Interface edits in an antibody Fv against Fumarase D

The target was Fumarase D: MDYEEAAQLRYQEMCRIVGDVVFAMVAEGHETKRVAIADVIRTEISKGLDKWDADQIQVMELAVKLLEE

The starting Fv, with heavy (HC) and light (LC) chains each numbered sequentially, was: VH: QVQLQQPGAELVKPGASVKLSCKASGYTFTSYYINWVKQRPGQGLEWIGNIYPRSGSTNYNERFKSKATLTVDTSSSTAYMQLSSLTSDDSAVYYCARLELSDDKPSYWGQGTLVTVSA VL: EIVMTQAAPSVPVTPGESVSISCRSSKSADRFLPLSDLYWFLQRPGQSPQLLIYRTSNRLSGVPDRFSGSGSGTAFTLRISRVEAEDVGVYYCLQTVLVFLTFGAGTKLELK

Co-folded model of the target and the binder:
Amino acid sequence: MDYEEAAQLRYQEMCRIVGDVVFAMVAEGHETKRVAIADVIRTEISKGLDKWDADQIQVMELAVKLLEE
Amino acid sequence: QVQLQQPGAELVKPGASVKLSCKASGYTFTSYYINWVKQRPGQGLEWIGNIYPRSGSTNYNERFKSKATLTVDTSSSTAYMQLSSLTSDDSAVYYCARLELSDDKPSYWGQGTLVTVSA
Amino acid sequence: EIVMTQAAPSVPVTPGESVSISCRSSKSADRFLPLSDLYWFLQRPGQSPQLLIYRTSNRLSGVPDRFSGSGSGTAFTLRISRVEAEDVGVYYCLQTVLVFLTFGAGTKLELK
């Protein structure tokens, strides 16, 4: 897999995770501010490798960083 | 060695407020949520809310939004919960905890503070 | 918003019996996948709660294999085979949804 393909797959995975979070928050009537979305993702990061693989954790950490900039 | 230190007891009067402390040591305080949990004598656990110390972001159980206020002082690695307008229903043990719900990161609980609301 | 119901507040048991403890959610965990998880805790007398089961059915390291969890949707079960005296205490289910945590009211396991 070349560098561009790997970067695209990571970006797609990040978008999928953030999208799932946003739609779940909307379904529950929660505000979808950047800080609130980051809190949901950070909560999932805390569940660790029991739930997520290392690549998913890295992607979620990047998403939190981008959302809180 | 991760520790969450809480005072053992607080005696307070109805209508007053109390501010409970949770002093953290042995880890990077700003990198983990602090959760607060209520347990009335002989009764179950109720999640009150949590706070992320780096950002100050708070999440509350709706039942406790008008009762509890969560804050942190990052310079002293201490989390606080203020309980307002105390009544006898607020008499309980209050725990602070790092709740990592995974096998690879253990969860840590304070010893709890017994709050007694008495005239 | 979410209510976790443990219908049995107490279950008396003789050592060596097998028991099941039930937990029901007012909102299906399936509608939030993968953003909702179900856990089981034990609080022994005079102790802080301890995690036993994570994500419905996975035992924490050091938890005996006589503990097993199952379920999906709104209904979850903790089964304890061959109960021992050290198993007494209060068992709580916990559902996480997004940032929110909701405990069940607890089921006390006590010796007859």

None of these binders was made or assayed, so all structures and binding effects are predictions.

The first mutant carried HC L101I, in CDR-H3, where Leu101 only grazed target Ser46. It ranked worse than the starting design, which remained the reference. Isoleucine merely brushed target Lys47, and neighboring HC Ser102 stopped packing against target Asp50. These small changes did not clearly explain the loss.

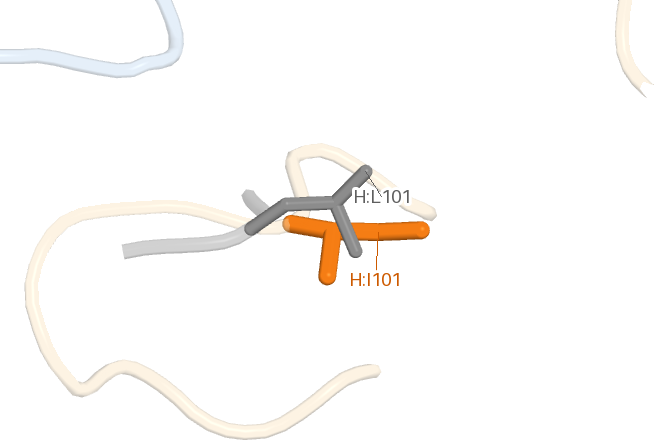
HC L101I, with the old side chain gray and the new one orange; target residues, blue in close-ups, were too distant to draw here. In every panel, a dashed line is a polar contact in that particular model; some don't hold up in repeat predictions, and the text doesn't count them.

The next mutant paired LC L33N with LC F100W. Leu33, in CDR-L1, had no steady target contact, while Phe100, in CDR-L3, lay against target His30. Predicted affinity rose, and this mutant became the reference. In a shifted pose, Trp100 packed against target Met25, His30 and Val40 and hydrogen-bonded to His30, while Asn33 found no steady partner. The larger indole plausibly covered this partly nonpolar patch better, though neither edit was tried alone.

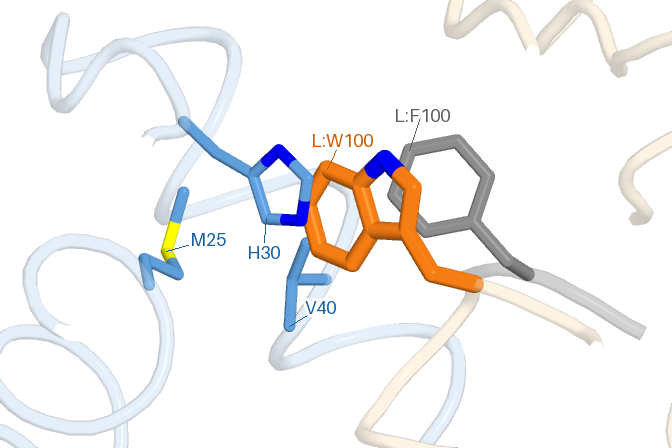
LC F100W with target Met25, His30 and Val40.

HC R54K changed a CDR-H2 arginine that rested against target Arg42, despite their like charges, and formed a salt bridge with target Glu68. The mutant was expected to be a much weaker binder. Lysine stayed near Arg42 but lost both the packing and the salt bridge, apparently keeping the repulsion without the benefits of arginine's longer reach and flat guanidinium group.

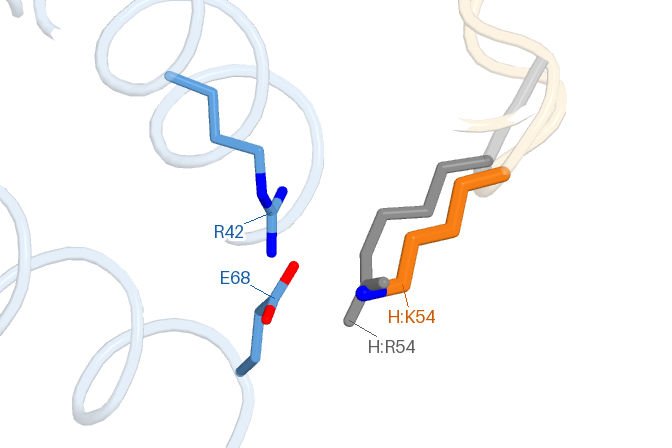
HC R54K with target Arg42 and Glu68.

In CDR-L1, LC D37V replaced an aspartate that formed salt bridges with target Lys47 and Lys51. Predicted affinity fell sharply. Valine made no lasting contact, and the pose moved, with HC Arg54 losing its bridge to target Glu68. The carboxylate had probably helped hold the Fv in position against the lysines.

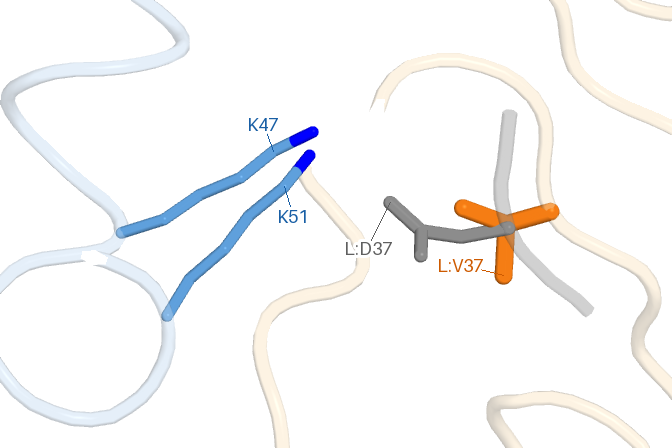
LC D37V beside target Lys47 and Lys51.

HC Y52R and LC D37H were tried together. Tyr52, in CDR-H2, packed against target Asp39 and Arg42, and Asp37 paired with the two target lysines. This mutant ranked far worse than the reference and gave no reliable pose. Added positive charge near Arg42 or removal of the carboxylate could each have contributed.

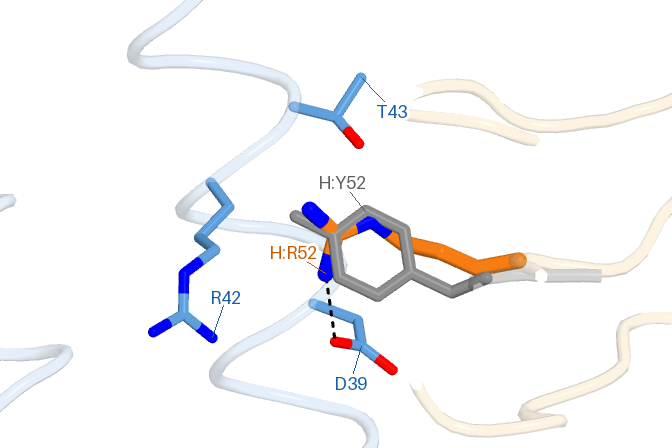
HC Y52R with target Asp39, Arg42 and Thr43.

HC S57P altered a CDR-H2 serine that hydrogen-bonded to target Asp39. The edit was predicted to diminish binding greatly, and the complex could not be modelled with confidence. Proline lacks the hydroxyl and restricts the backbone, so it may have both removed the bond and distorted the loop.

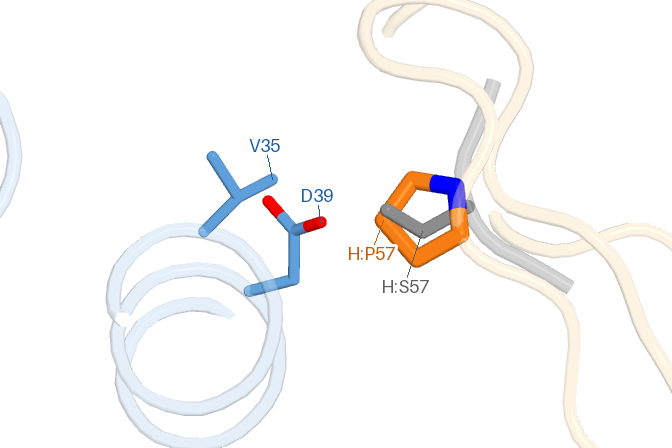
HC S57P near target Val35 and Asp39.

Another mutant combined HC S107E with LC P34L. Ser107, in CDR-H3, had no steady partner, whereas Pro34, in CDR-L1, lay against target Lys51 and Trp52 and hydrogen-bonded to Lys51 through its own backbone. Predicted affinity fell. Leu34 kept that bond and the Trp52 contact but lost the packing against Lys51, and Glu107 remained unengaged. LC Lys27 also lost its salt bridge to target Glu28, although new hydrogen bonds appeared elsewhere. Proline may have helped shape CDR-L1, but the two edits' effects could not be separated.

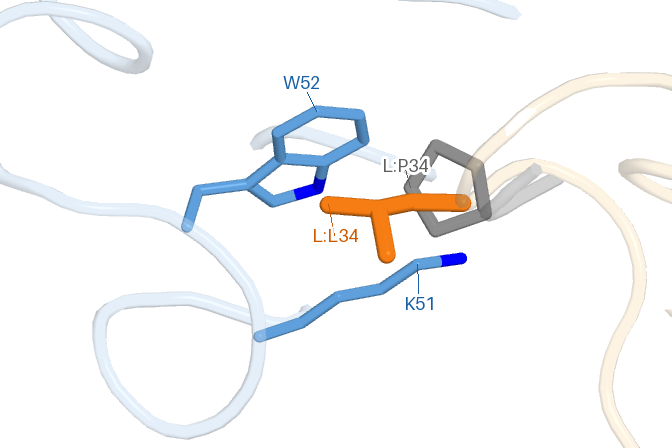
LC P34L with target Lys51 and Trp52.

LC L98R changed a CDR-L3 leucine nestled among the target's helical residues Val21, Met25, Val40 and Glu44. The result was expected to be a far weaker binder. No dependable pose emerged, but this largely hydrophobic site probably could not accommodate a long, charged side chain, even with Glu44 nearby.

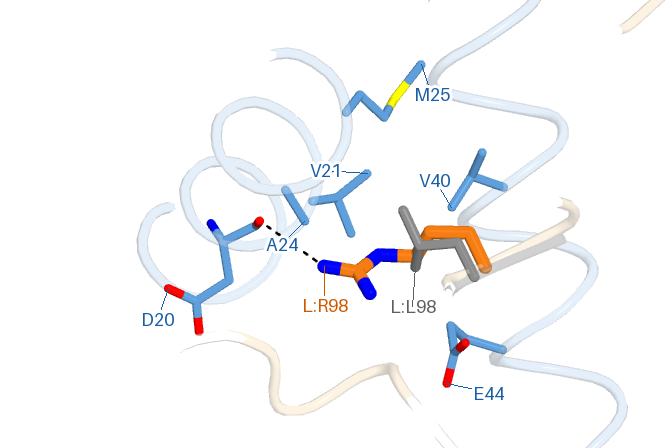
LC L98R among target Asp20, Val21, Ala24, Met25, Val40 and Glu44.

HC Y33P came with LC D37Y. Tyr33, in CDR-H1, touched target Asp39 and Thr43, while Asp37 bridged to target Lys47 and Lys51. The pair ranked far worse, and the binding mode was uncertain. Either edit might have been responsible, though the result matched the other mutants that lacked the LC Asp37 charge.

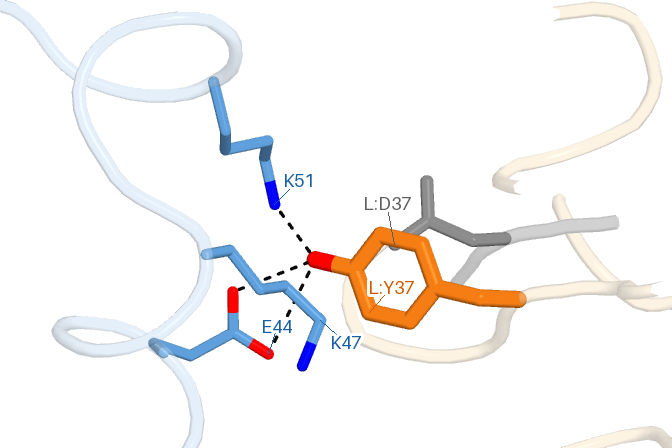
LC D37Y with target Glu44, Lys47 and Lys51.

LC V99F enlarged a CDR-L3 valine that sat against target Val40 and Thr43. Predicted affinity fell steeply. With no trustworthy pose, the cause could only be inferred: a phenyl ring may have been too bulky for a position so close to the target helix.

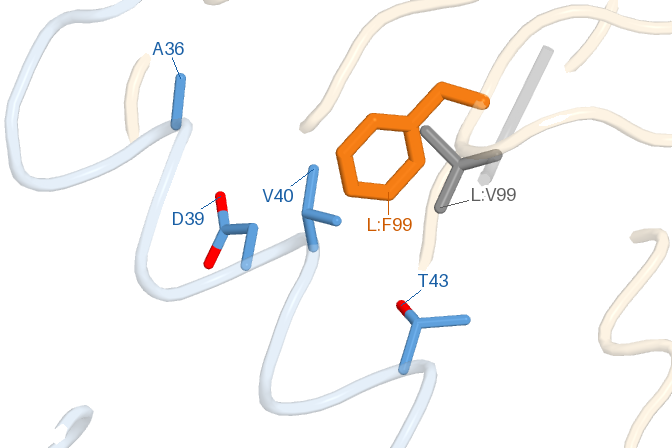
LC V99F with target Ala36, Asp39, Val40 and Thr43.

The next mutant joined HC Y52H to LC L35I. Tyr52 contacted target Asp39 and Arg42, and Leu35, in CDR-L1, reached target Asp20, Val21, Glu44 and Trp52. Together the edits were predicted to diminish binding. His52 retained only Asp39, and Ile35 exchanged the leucine's partners for target Ala24. Both the smaller ring and the differently branched side chain seemed to fit less fully, so neither could be singled out.

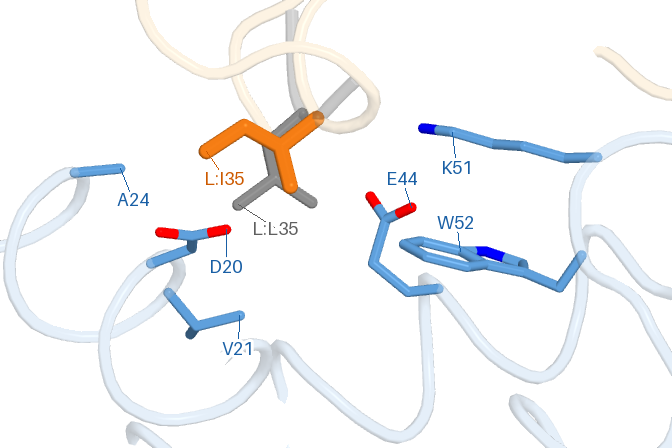
LC L35I with target Asp20, Val21, Ala24, Glu44, Lys51 and Trp52.

LC F32R replaced a CDR-L1 phenylalanine lying across target Ala24, Ala27 and Glu28. Predicted affinity was about unchanged, and the reference was kept. Arg32 made no steady contact, and LC Arg31 lost its salt bridge to Glu28. Gains elsewhere may have compensated, including LC Val97 packing against Glu28 and a hydrogen bond from the HC Asp103 backbone to target Asp50.

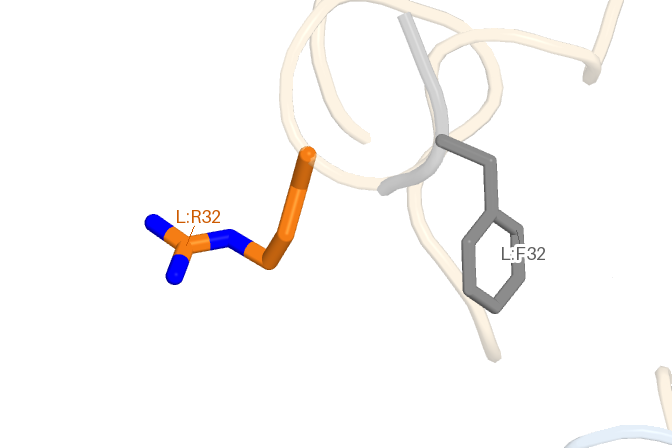
LC F32R, with the old binder laid onto the new pose and no target residue near enough to draw.

HC S102T added a methyl group to a CDR-H3 serine that touched target Lys47. This mutant was expected to be a stronger binder and became the reference. Thr102 packed against target Asp50 as well as Lys47, HC Lys105 gained a hydrogen bond to the backbone of target Ser46, and HC Asp103 no longer sat close to the like-charged Asp50. Fuller packing and reduced repulsion probably outweighed the loss of the bridge from LC Asp37 to Lys47.

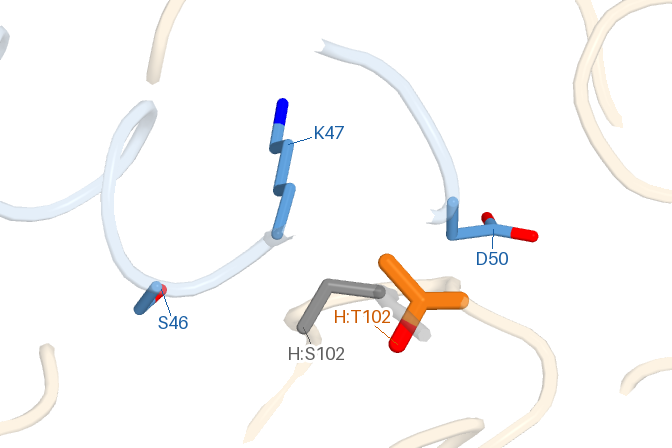
HC S102T with target Ser46, Lys47 and Asp50.

LC R31Y exchanged the CDR-L1 arginine that formed a salt bridge with target Glu28. It ranked worse than the new reference. Tyrosine leaned on target Ala27 instead, and LC Phe32 lost its own contact with that alanine. The edit seemed to give up a charge pair for little net packing.

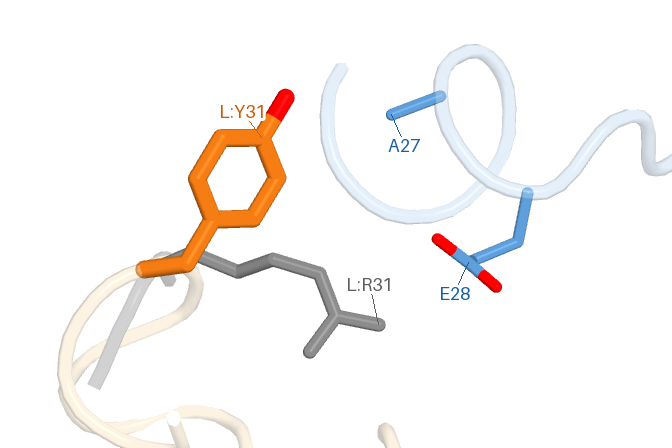
LC R31Y with target Ala27 and Glu28.

LC L98A shortened the leucine that contacted target Val21, Met25, Val40 and Glu44. A large fall in predicted affinity followed. Alanine only skimmed target Val40, Glu44 and Lys47, probably leaving the hydrophobic site underfilled. Taken with L98R, this suggested a need for both bulk and nonpolar character.

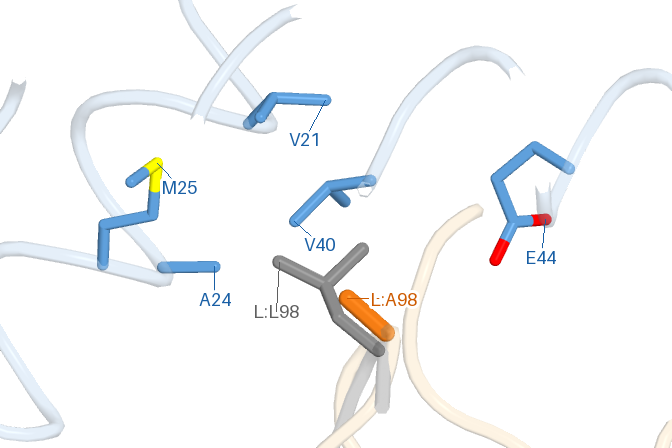
LC L98A among target Val21, Ala24, Met25, Val40 and Glu44.

HC R54F put an aromatic ring in place of the arginine that lay against target Arg42 and paired with target Glu68. It was predicted to diminish binding severely. Phenylalanine scarcely reached Glu68 and did not pack against Arg42. Since lysine had also lost these contacts, neither charge nor a flat side chain appeared sufficient alone.

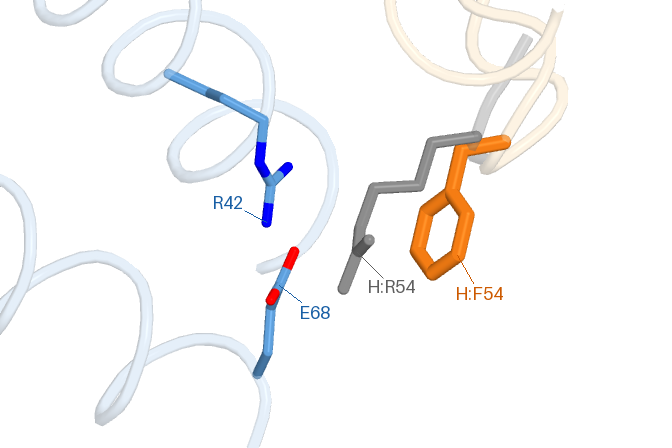
HC R54F with target Arg42 and Glu68.

The best design carried LC L33N, LC F100W and HC S102T. It ranked far better than the start and had a confidently predicted interface. Its sequence was: VH: QVQLQQPGAELVKPGASVKLSCKASGYTFTSYYINWVKQRPGQGLEWIGNIYPRSGSTNYNERFKSKATLTVDTSSSTAYMQLSSLTSDDSAVYYCARLELTDDKPSYWGQGTLVTVSA VL: EIVMTQAAPSVPVTPGESVSISCRSSKSADRFNPLSDLYWFLQRPGQSPQLLIYRTSNRLSGVPDRFSGSGSGTAFTLRISRVEAEDVGVYYCLQTVLVWLTFGAGTKLELK

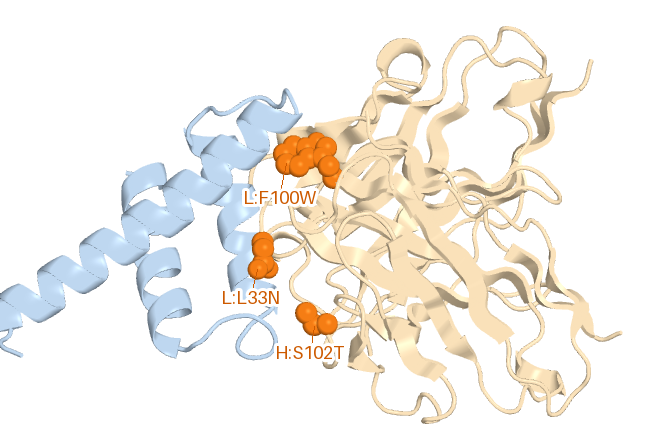
The whole final complex, with the target pale blue, the binder pale orange and side chains that differ from the start as orange spheres.

Overall, the predictions favored well-fitted nonpolar side chains from CDR-L3 against the target surface around Val21, Met25, His30, Val40 and Thr43. That meant leucine at LC 98, a compact valine at LC 99 and tryptophan at LC 100, the last assessed only alongside LC L33N. LC Pro34 and Leu35 extended the packing to target Trp52, and HC Tyr33 and Tyr52 covered the area around target Asp39, although these four were changed only in paired edits.

Around this patch, the predictions favored specific polar partners: HC Arg54 for target Arg42 and Glu68, LC Asp37 for target Lys51, LC Arg31 for target Glu28, HC Ser57 for target Asp39, and HC Thr102 against target Lys47 and Asp50. LC Phe32 tolerated arginine without a predicted gain. The changes to avoid, as modelled, were adding charge or removing bulk at LC 98, placing a large ring at LC 99, putting proline at HC 57, and replacing HC Arg54, LC Asp37 or LC Arg31, even when, as with HC R54K, the charge was preserved.